# A minibinder against a DUF2513 domain-containing protein

The starting design is a 91-residue minibinder that rests two helices against strands and loops of its target, a DUF2513 domain-containing protein.

Target sequence: MKLNHDCVRLLLLEIESNKKIGEPLTRHNFNDNIIFDKYDFETVMYSLLKLEEAKFICCDLKFIEGRVVSWIIDDTTWSGHEFLDNIRDNKTWNEVKRVVNKTSSMSLNLMGKLAFQYLSQKFNLT

Starting design: QREREERERRFLKNLHELIEKPEVLRDPDGNIVARREGRTVRLRIRIDGRLVDMDAYDLMNWVAHGYEPAIDPELAERAVERLEEYFERLQ

Structure prediction before any mutation:
């Protein structure tokens, strides 16, 4: 299954918009989020797994017989916030995707680095 | 250990299937009622002769992920027991 980078970005944005301190996002309070209208359930769950593997979020998925029967999103990590901040701007994101598409395969960490480099050059922060 | 983990997995599977069913589920004896209400599923379970109302997703989150339920934990434990009894009768 291929990682959908636009789904990853939207998921981080929607977590930020909906997450309250001390209140995890669950099926109860997040199931109506636009992310589930735009992407199928499997794509969203895979994005959660890869974001957790990258240590950008804390979440827990319960698999029974190959199906996700329950899921919870605890929070976004410091690294996850930094990643989101680098890719938040649409112009920056489109530039990163354009570069990534030329290489045909990309990790989230490299996308974050590319976004940071683009922002640094634009604002003379290097 | 393993037996406890298998029992938990079976409970979660059955509870997930109950939540995914049509909007209203009624146990023939009236001891358990499940109804979709907006974005949640409400459970009304007879415990010690009274109906106790609870959020099915809260119960699932507690069992699956360890997040404290909104209701008294003792009532939540009894609710799990009643649901397990119900699920066993369906088999």
């Amino acid at each position: 299954m291929k990682l959908n980078h636009d789904c990853v970005r939207l998921l981080l944005l929607e977590i930020e918009s909906n997450k309250k301190i001390g209140e995890p996002l669950t099926r109860h309070n997040f199931n109506d989020n636009i992310i589930f209208d735009k992407y199928d359930f499997e794509t969203v769950m895979y994005s959660l797994l890869k974001l957790e593997e990258a240590k950008f979020i804390c979440c827990d998925l319960k698999f029974i017989e190959g199906r996700v029967v329950s899921w919870i999103i605890d929070d976004t990590t410091w690294s996850g916030h930094e990643f989101l901040d680098n890719i938040r701007d649409n112009k920056t994101w489109n530039e990163v995707k354009r570069v990534v598409n030329k290489t045909s395969s990309m990790s989230l960490n490299l996308m974050g680095k590319l976004a940071f480099q683009y922002l640094s050059q634009k604002f003379n922060l290097t | 250990q393993r037996e406890r983990e298998e029992r938990e997995r079976r409970f979660l599977k059955n509870l997930h299937e109950l939540i995914e069913k049509p909007e209203v589920l009624r146990d023939p004896d009236g001891n358990i009622v499940a109804r979709r209400e907006g974005r949640t599923v409400r459970l009304r379970i007879r415990i010690d002769g009274r109906l106790v109302d609870m959020d099915a997703y809260d119960l699932m989150n507690w069992v699956a992920h360890g997040y404290e339920p909104a209701i008294d934990p003792e009532l939540a434990e009894r609710a799990v027991e009643r649901l397990e009894e119900y699920f066993e009768r369906l088999q």

The binder's first helix lies along the target's Lys62, Ile64, Glu65 and Val69. Its second helix meets the target's Thr26 and Arg27 and sets His65 against the strands. All structures and effects described here come from computation, and none has been measured. Each mutant edits the running best, initially the starting design, and is compared with it.

## The first helix and the Arg39 loop

The first mutant changes histidine 16, which rests on the target's Val69, to tyrosine. Predicted affinity holds steady. Tyr16 keeps that contact and adds a hydrogen bond to the target's Arg67, so an extra bond need not bring a benefit.

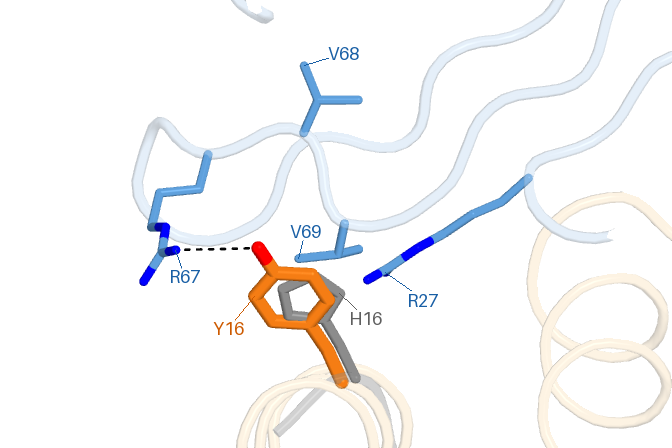
Histidine 16 to tyrosine, with the old side chain gray, the new one orange, and target residues, including Arg67 and Val69, blue. Here and below, any dashes link polar atoms that lie close in one sampled model; some don't hold up in repeat predictions, and the text doesn't count them.

Arginine 39, a loop residue salt-bridged to the target's Asp32, is changed to histidine. Predicted binding is about the same. His39 only grazes Asp32, which suggests that the bridge is dispensable.

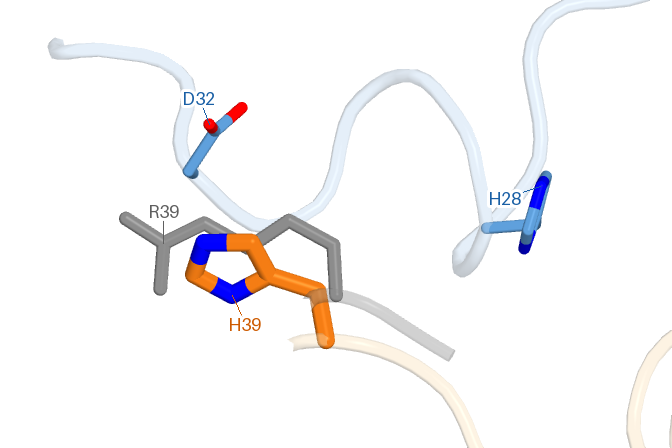
Arginine 39 to histidine, near the target's His28 and Asp32.

Arginine 9 to tyrosine replaces a side chain lying against the target's Ile64. There is no clear predicted gain or loss. The ring keeps this contact, while the binder's Tyr67 reaches the target's Thr26. Possibly offsetting that, the binder's Glu17 nears the like-charged target Glu65, and its Asp55 loses a hydrogen bond to the target's His28.

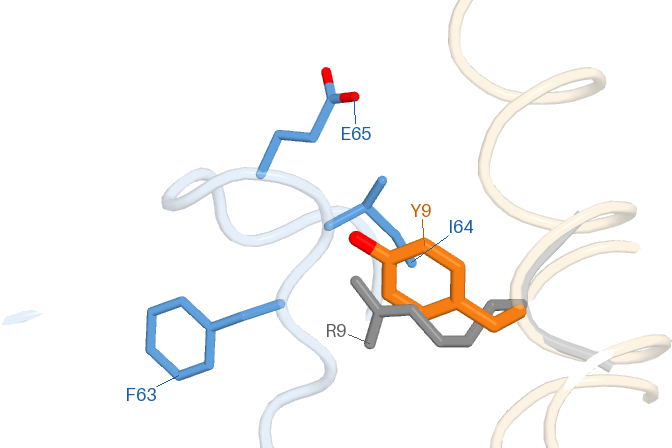
Arginine 9 to tyrosine, beside the target's Phe63, Ile64 and Glu65.

Leucine 12, which touches the target's Lys62, is changed to phenylalanine. Predicted affinity hardly moves. The ring spans the target's Lys62, Ile64 and Val69, but the binder shifts, gaining salt bridges to the target's Arg27 and losing its bridge to Lys62. These changes may cancel, and the starting design remains the running best.

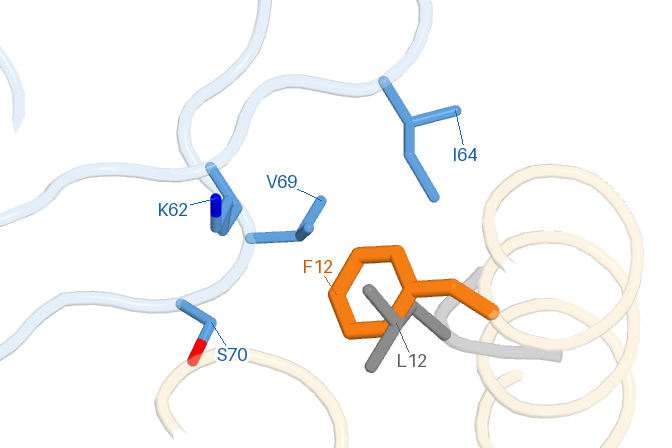
Leucine 12 to phenylalanine, among the target's Lys62, Ile64 and Val69.

## The second helix and nearby loops

The next mutant pairs glutamate 20 to aspartate with alanine 64 to lysine. Glu20 has no steady partner, and Ala64 brushes the target's Asp60 and Ser70. The predicted loss is large, and the binder can no longer be placed reliably. A long lysine may not fit where alanine sat, though the two edits cannot be separated.

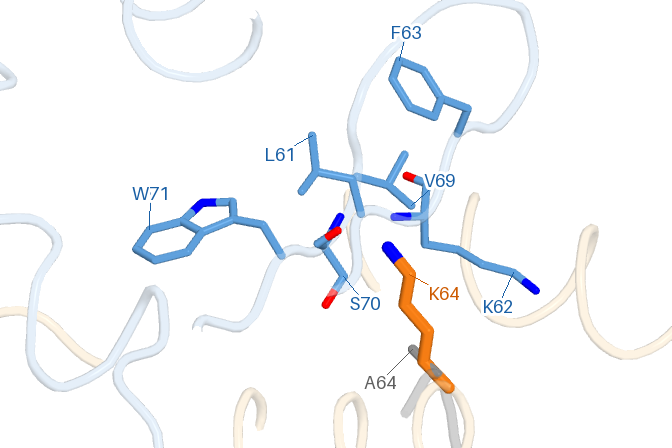
Alanine 64 to lysine, laid onto the earlier design's pose near the target's Lys62, Ser70 and Trp71.

Glutamate 68 to serine alters a loop residue with no lasting target contact. The edit is predicted to boost binding and is carried forward. Ser68 also stays clear of the target, but the binder's Tyr67 and Ala70 now meet the target's Thr26 and His28, respectively. The binder's Arg39 gains a backbone hydrogen bond to the target's Arg27, while its Asp55 loses the bond to His28. The benefit is probably indirect, through how the loop settles.

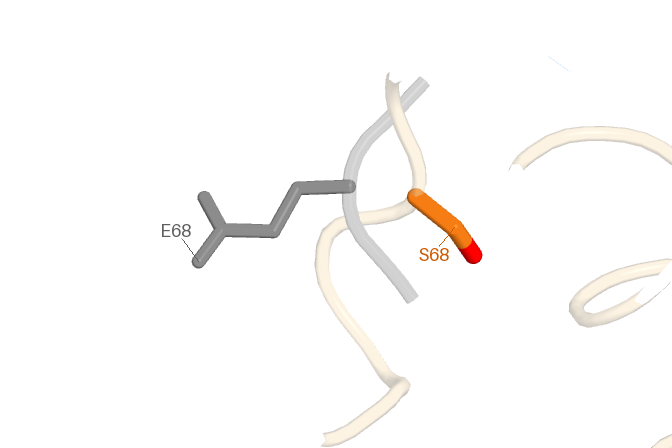
Glutamate 68 to serine, with the old binder laid onto the new pose and no target residue close enough to draw.

Tyrosine 57, which lies against the target's Arg27, is changed to glutamate. Predicted affinity falls. Glu57 keeps the contact and adds a salt bridge, yet the binder loses its backbone bond to Arg27 and packing against the target's Val69 and His28. Charge pairing apparently cannot replace the support of a broad ring.

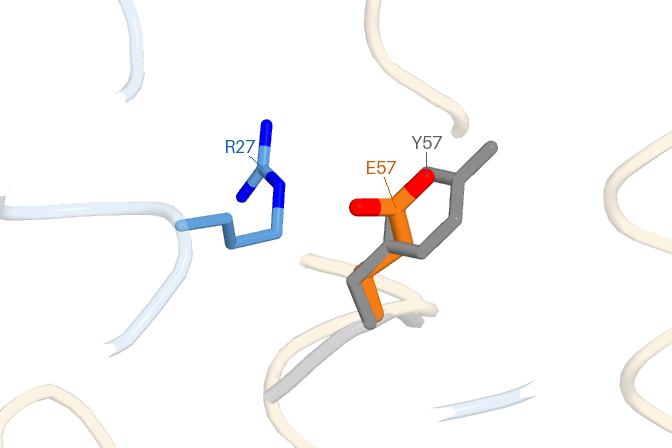
Tyrosine 57 to glutamate, beside the target's Arg27.

Arginine 39 to leucine comes with proline 69 to leucine. Arg39 bonds through its backbone to the target's Arg27, and Pro69 skims the target's His28. Predicted binding is essentially unchanged. Leu39 keeps the bond, which needs no particular side chain, and Leu69 grazes the target's Glu23. Some loop packing against the target's Ile72 and His28 disappears at no evident cost.

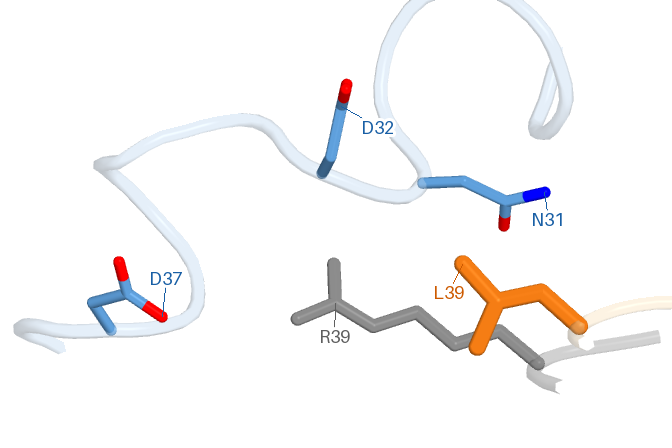
Arginine 39 to leucine, near the target's Asn31, Asp32 and Asp37.

Arginine 39 to proline edits the same backbone-bonded residue alone. Predicted affinity stays level. The bond survives, and Pro39 touches the target's Asn31 while the binder's Ala70 leaves the target's His28, perhaps an even trade.

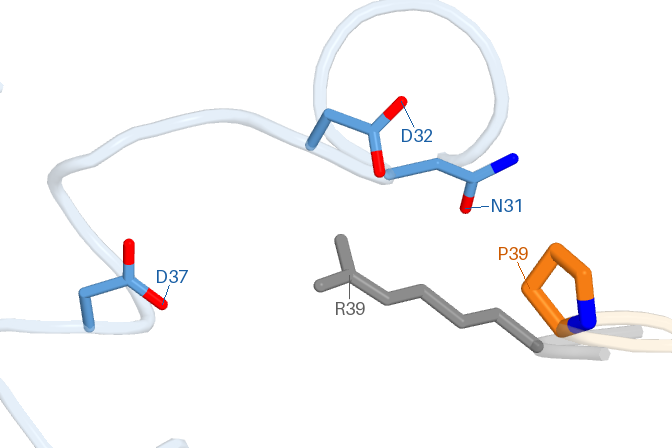
Arginine 39 to proline, near the target's Asn31, Asp32 and Asp37.

Another mutant combines methionine 54 to isoleucine with alanine 70 to serine. Met54 sits in a strand without steady target contact, and Ala70 leans on the target's His28. The result is a predicted gain, and both edits join the running best. Ile54 finds no partner and Ser70 only brushes His28, so the contacts do not explain it. Isoleucine's preference for strands might help, but neither edit is tested alone.

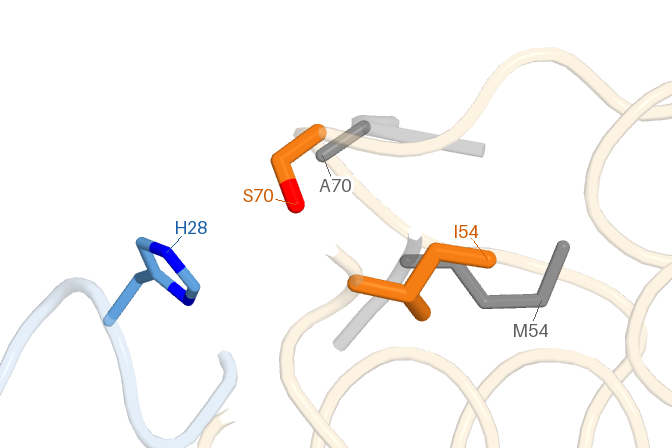
Alanine 70 to serine and methionine 54 to isoleucine, with the target's His28.

Arginine 39, now salt-bridged to the target's Asp37 as well as backbone-bonded to its Arg27, is changed to phenylalanine. This makes little difference to predicted binding. Phe39 retains the backbone bond and lies against the target's Asn31 and Asp32, again suggesting a tolerant position.

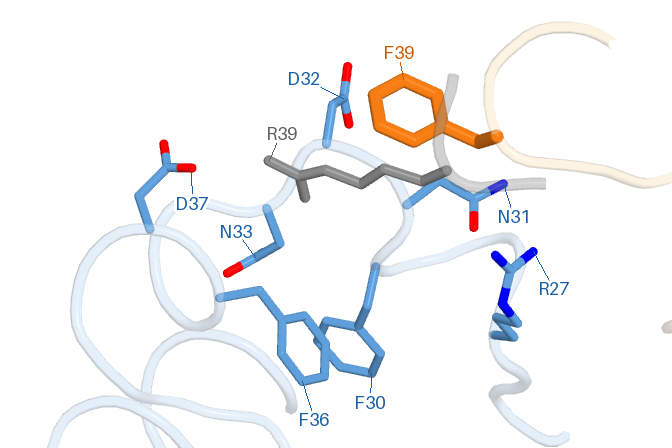
Arginine 39 to phenylalanine, among the target's Arg27, Asn31, Asp32 and Asp37.

## Both helices and the Tyr67 loop

Tyrosine 57 to phenylalanine is paired with tyrosine 67 to methionine. Tyr57 contacts the target's Arg27, and Tyr67 covers its Pro24, Thr26 and Ile72. Predicted affinity falls sharply. Both replacements keep those partners, but hydrogen bonds to the target's Arg27 and His28 vanish elsewhere, and the binder's Glu20 switches its salt bridge from the target's Arg67 to Arg27. The Tyr57 hydroxyl, the Tyr67 ring or both may help align the interface.

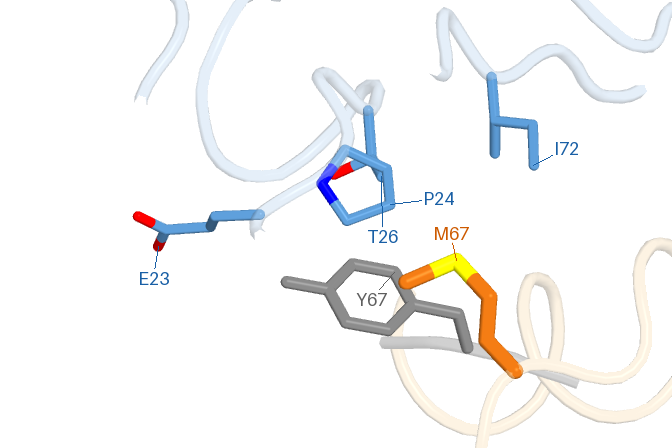
Tyrosine 67 to methionine, against the target's Pro24, Thr26 and Ile72.

Arginine 9 to tyrosine returns on the current running best, where Arg9 still touches the target's Ile64. Predicted binding is much as before. Tyr9 makes the same contact, so either side chain seems able to cover this nonpolar spot.

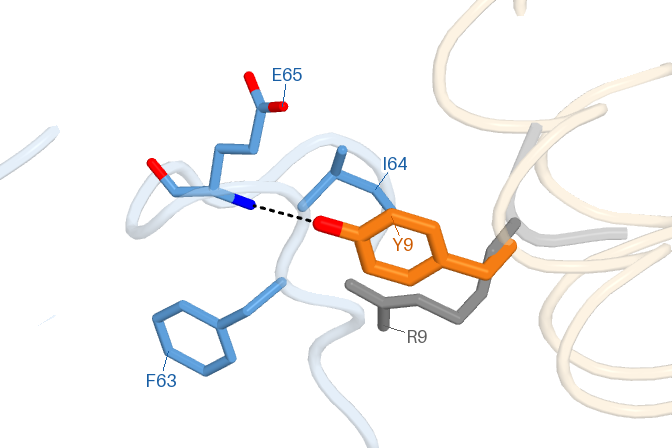
Arginine 9 to tyrosine, with the target's Phe63, Ile64 and Glu65.

Histidine 65 to tyrosine accompanies tyrosine 67 to leucine. His65 hydrogen-bonds to the target's Asp60 and Ser70 and nestles against its Trp71 and Ile72, while Tyr67 covers the target's Pro24, Thr26 and Ile72. Together the edits are predicted to diminish binding. Tyr65 keeps its neighbours but bonds partly to their backbone, and Leu67 misses Thr26. Elsewhere, contacts form around the target's Asn31 and Phe36, but polar links to its Glu65, Arg27 and His28 break. The longer residue at 65 or the smaller one at 67 may disturb the fit.

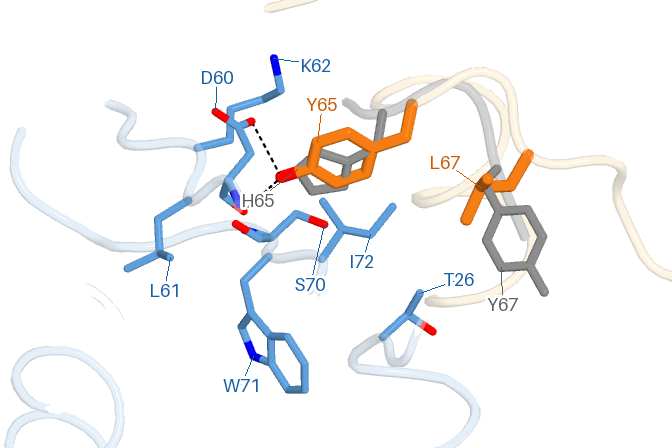
Histidine 65 to tyrosine and tyrosine 67 to leucine, near the target's Thr26, Asp60, Ser70 and Ile72.

Asparagine 61 to threonine replaces a residue that touches the target's Thr26 and hydrogen-bonds to its Ser70 and the backbone of its Trp71. Predicted affinity rises, and this mutant becomes the running best. Thr61 keeps only the Thr26 contact. Its compact shape may fit better, and the lost bonds may not have repaid the cost of taking an amide out of water.

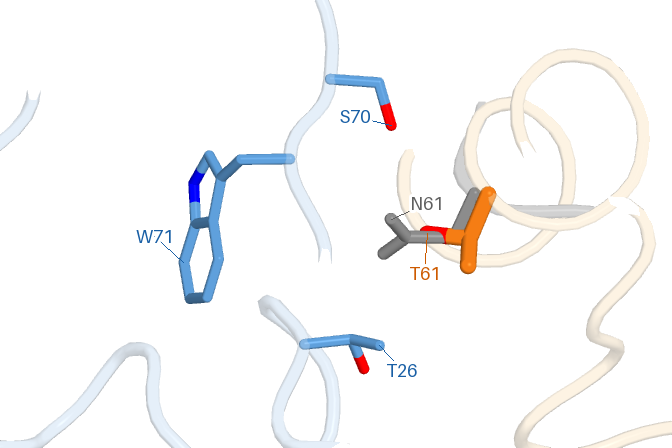
Asparagine 61 to threonine, beside the target's Thr26, Ser70 and Trp71.

Aspartate 58 to lysine is combined with histidine 65 to arginine. Asp58 hydrogen-bonds to the target's His28, and His65 to its Asp60 and Ser70. A large predicted loss follows, with no dependable bound arrangement. Long, positive side chains probably suit one or both sites poorly.

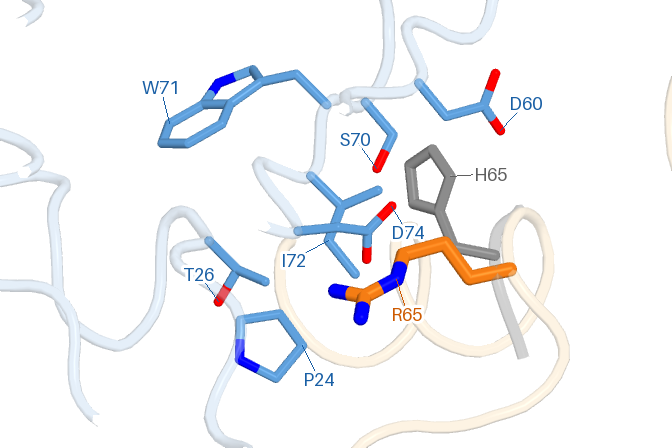
Histidine 65 to arginine, laid onto the earlier design's pose near the target's Asp60, Ser70, Trp71 and Ile72.

Leucine 15, which has no regular target contact, is changed to phenylalanine. Predicted affinity is little altered. The binder's Arg39 gains a backbone hydrogen bond to the target's Asn31, but Phe15 stays out of the interface, which may be why it matters little.

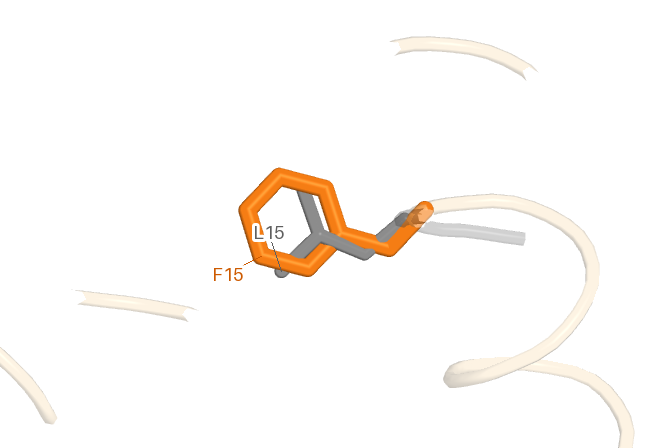
Leucine 15 to phenylalanine, with no target residue near enough to draw.

Glutamate 8 to aspartate comes with tyrosine 57 to valine. Glu8 just reaches the target's Lys62, and Tyr57 rests on its Arg27. The pair is predicted to diminish binding greatly. Asp8 has no steady contact, and although Val57 still meets Arg27, the binder loses a salt bridge to the target's Arg67 and packing against its Val69 and His28. Losing the tyrosine is the likelier cause, given the other mutants at 57, but Asp8 may contribute.

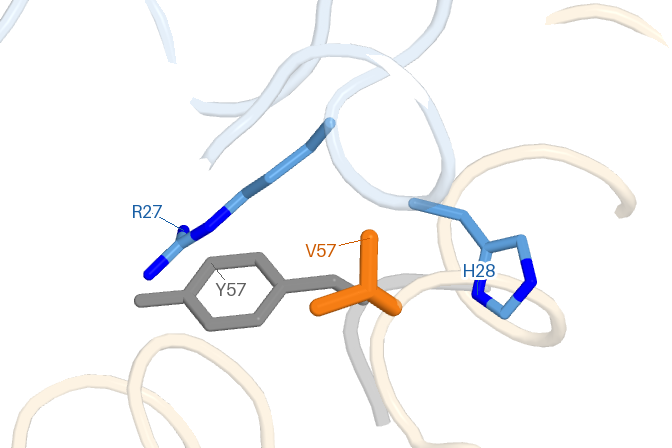
Tyrosine 57 to valine, near the target's Arg27 and His28.

## The whole interface

The best design overall carries methionine 54 to isoleucine, asparagine 61 to threonine, glutamate 68 to serine and alanine 70 to serine. Its predicted gain over the start is large, and its interface is modelled with confidence.

Final design: QREREERERRFLKNLHELIEKPEVLRDPDGNIVARREGRTVRLRIRIDGRLVDIDAYDLMTWVAHGYSPSIDPELAERAVERLEEYFERLQ

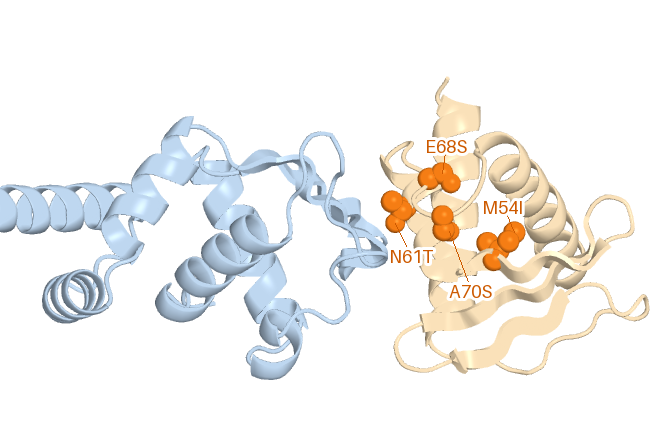
The final complex, with the target pale blue, the binder pale orange and side chains that differ from the start as orange spheres.

The predictions favor an interface centred on the binder's second helix and following loop. They favor histidine at 65 to bond with the target's Asp60 and Ser70, compact threonine at 61 against its Thr26, and tyrosine at 57 against its Arg27. They also support keeping tyrosine at 67 over the target's Pro24, Thr26 and Ile72, aspartate at 58 beside its His28, and a small residue at 64. The evidence for positions 58, 64, 65 and 67 comes only from paired edits.

On the first helix, Arg9, Leu12, Lys13 and His16 cover the target's Lys62, Ile64 and Val69, while the binder's Lys13 and Glu20 pair with the target's Glu65 and Arg67. Larger rings on this helix bring no predicted gain, nor does any replacement tried at 39. At the margins, the predictions favor serine at 68, and isoleucine at 54 together with serine at 70. They argue against replacing Tyr57, even to gain a salt bridge, and caution against long, positive side chains at 58, 64 and 65.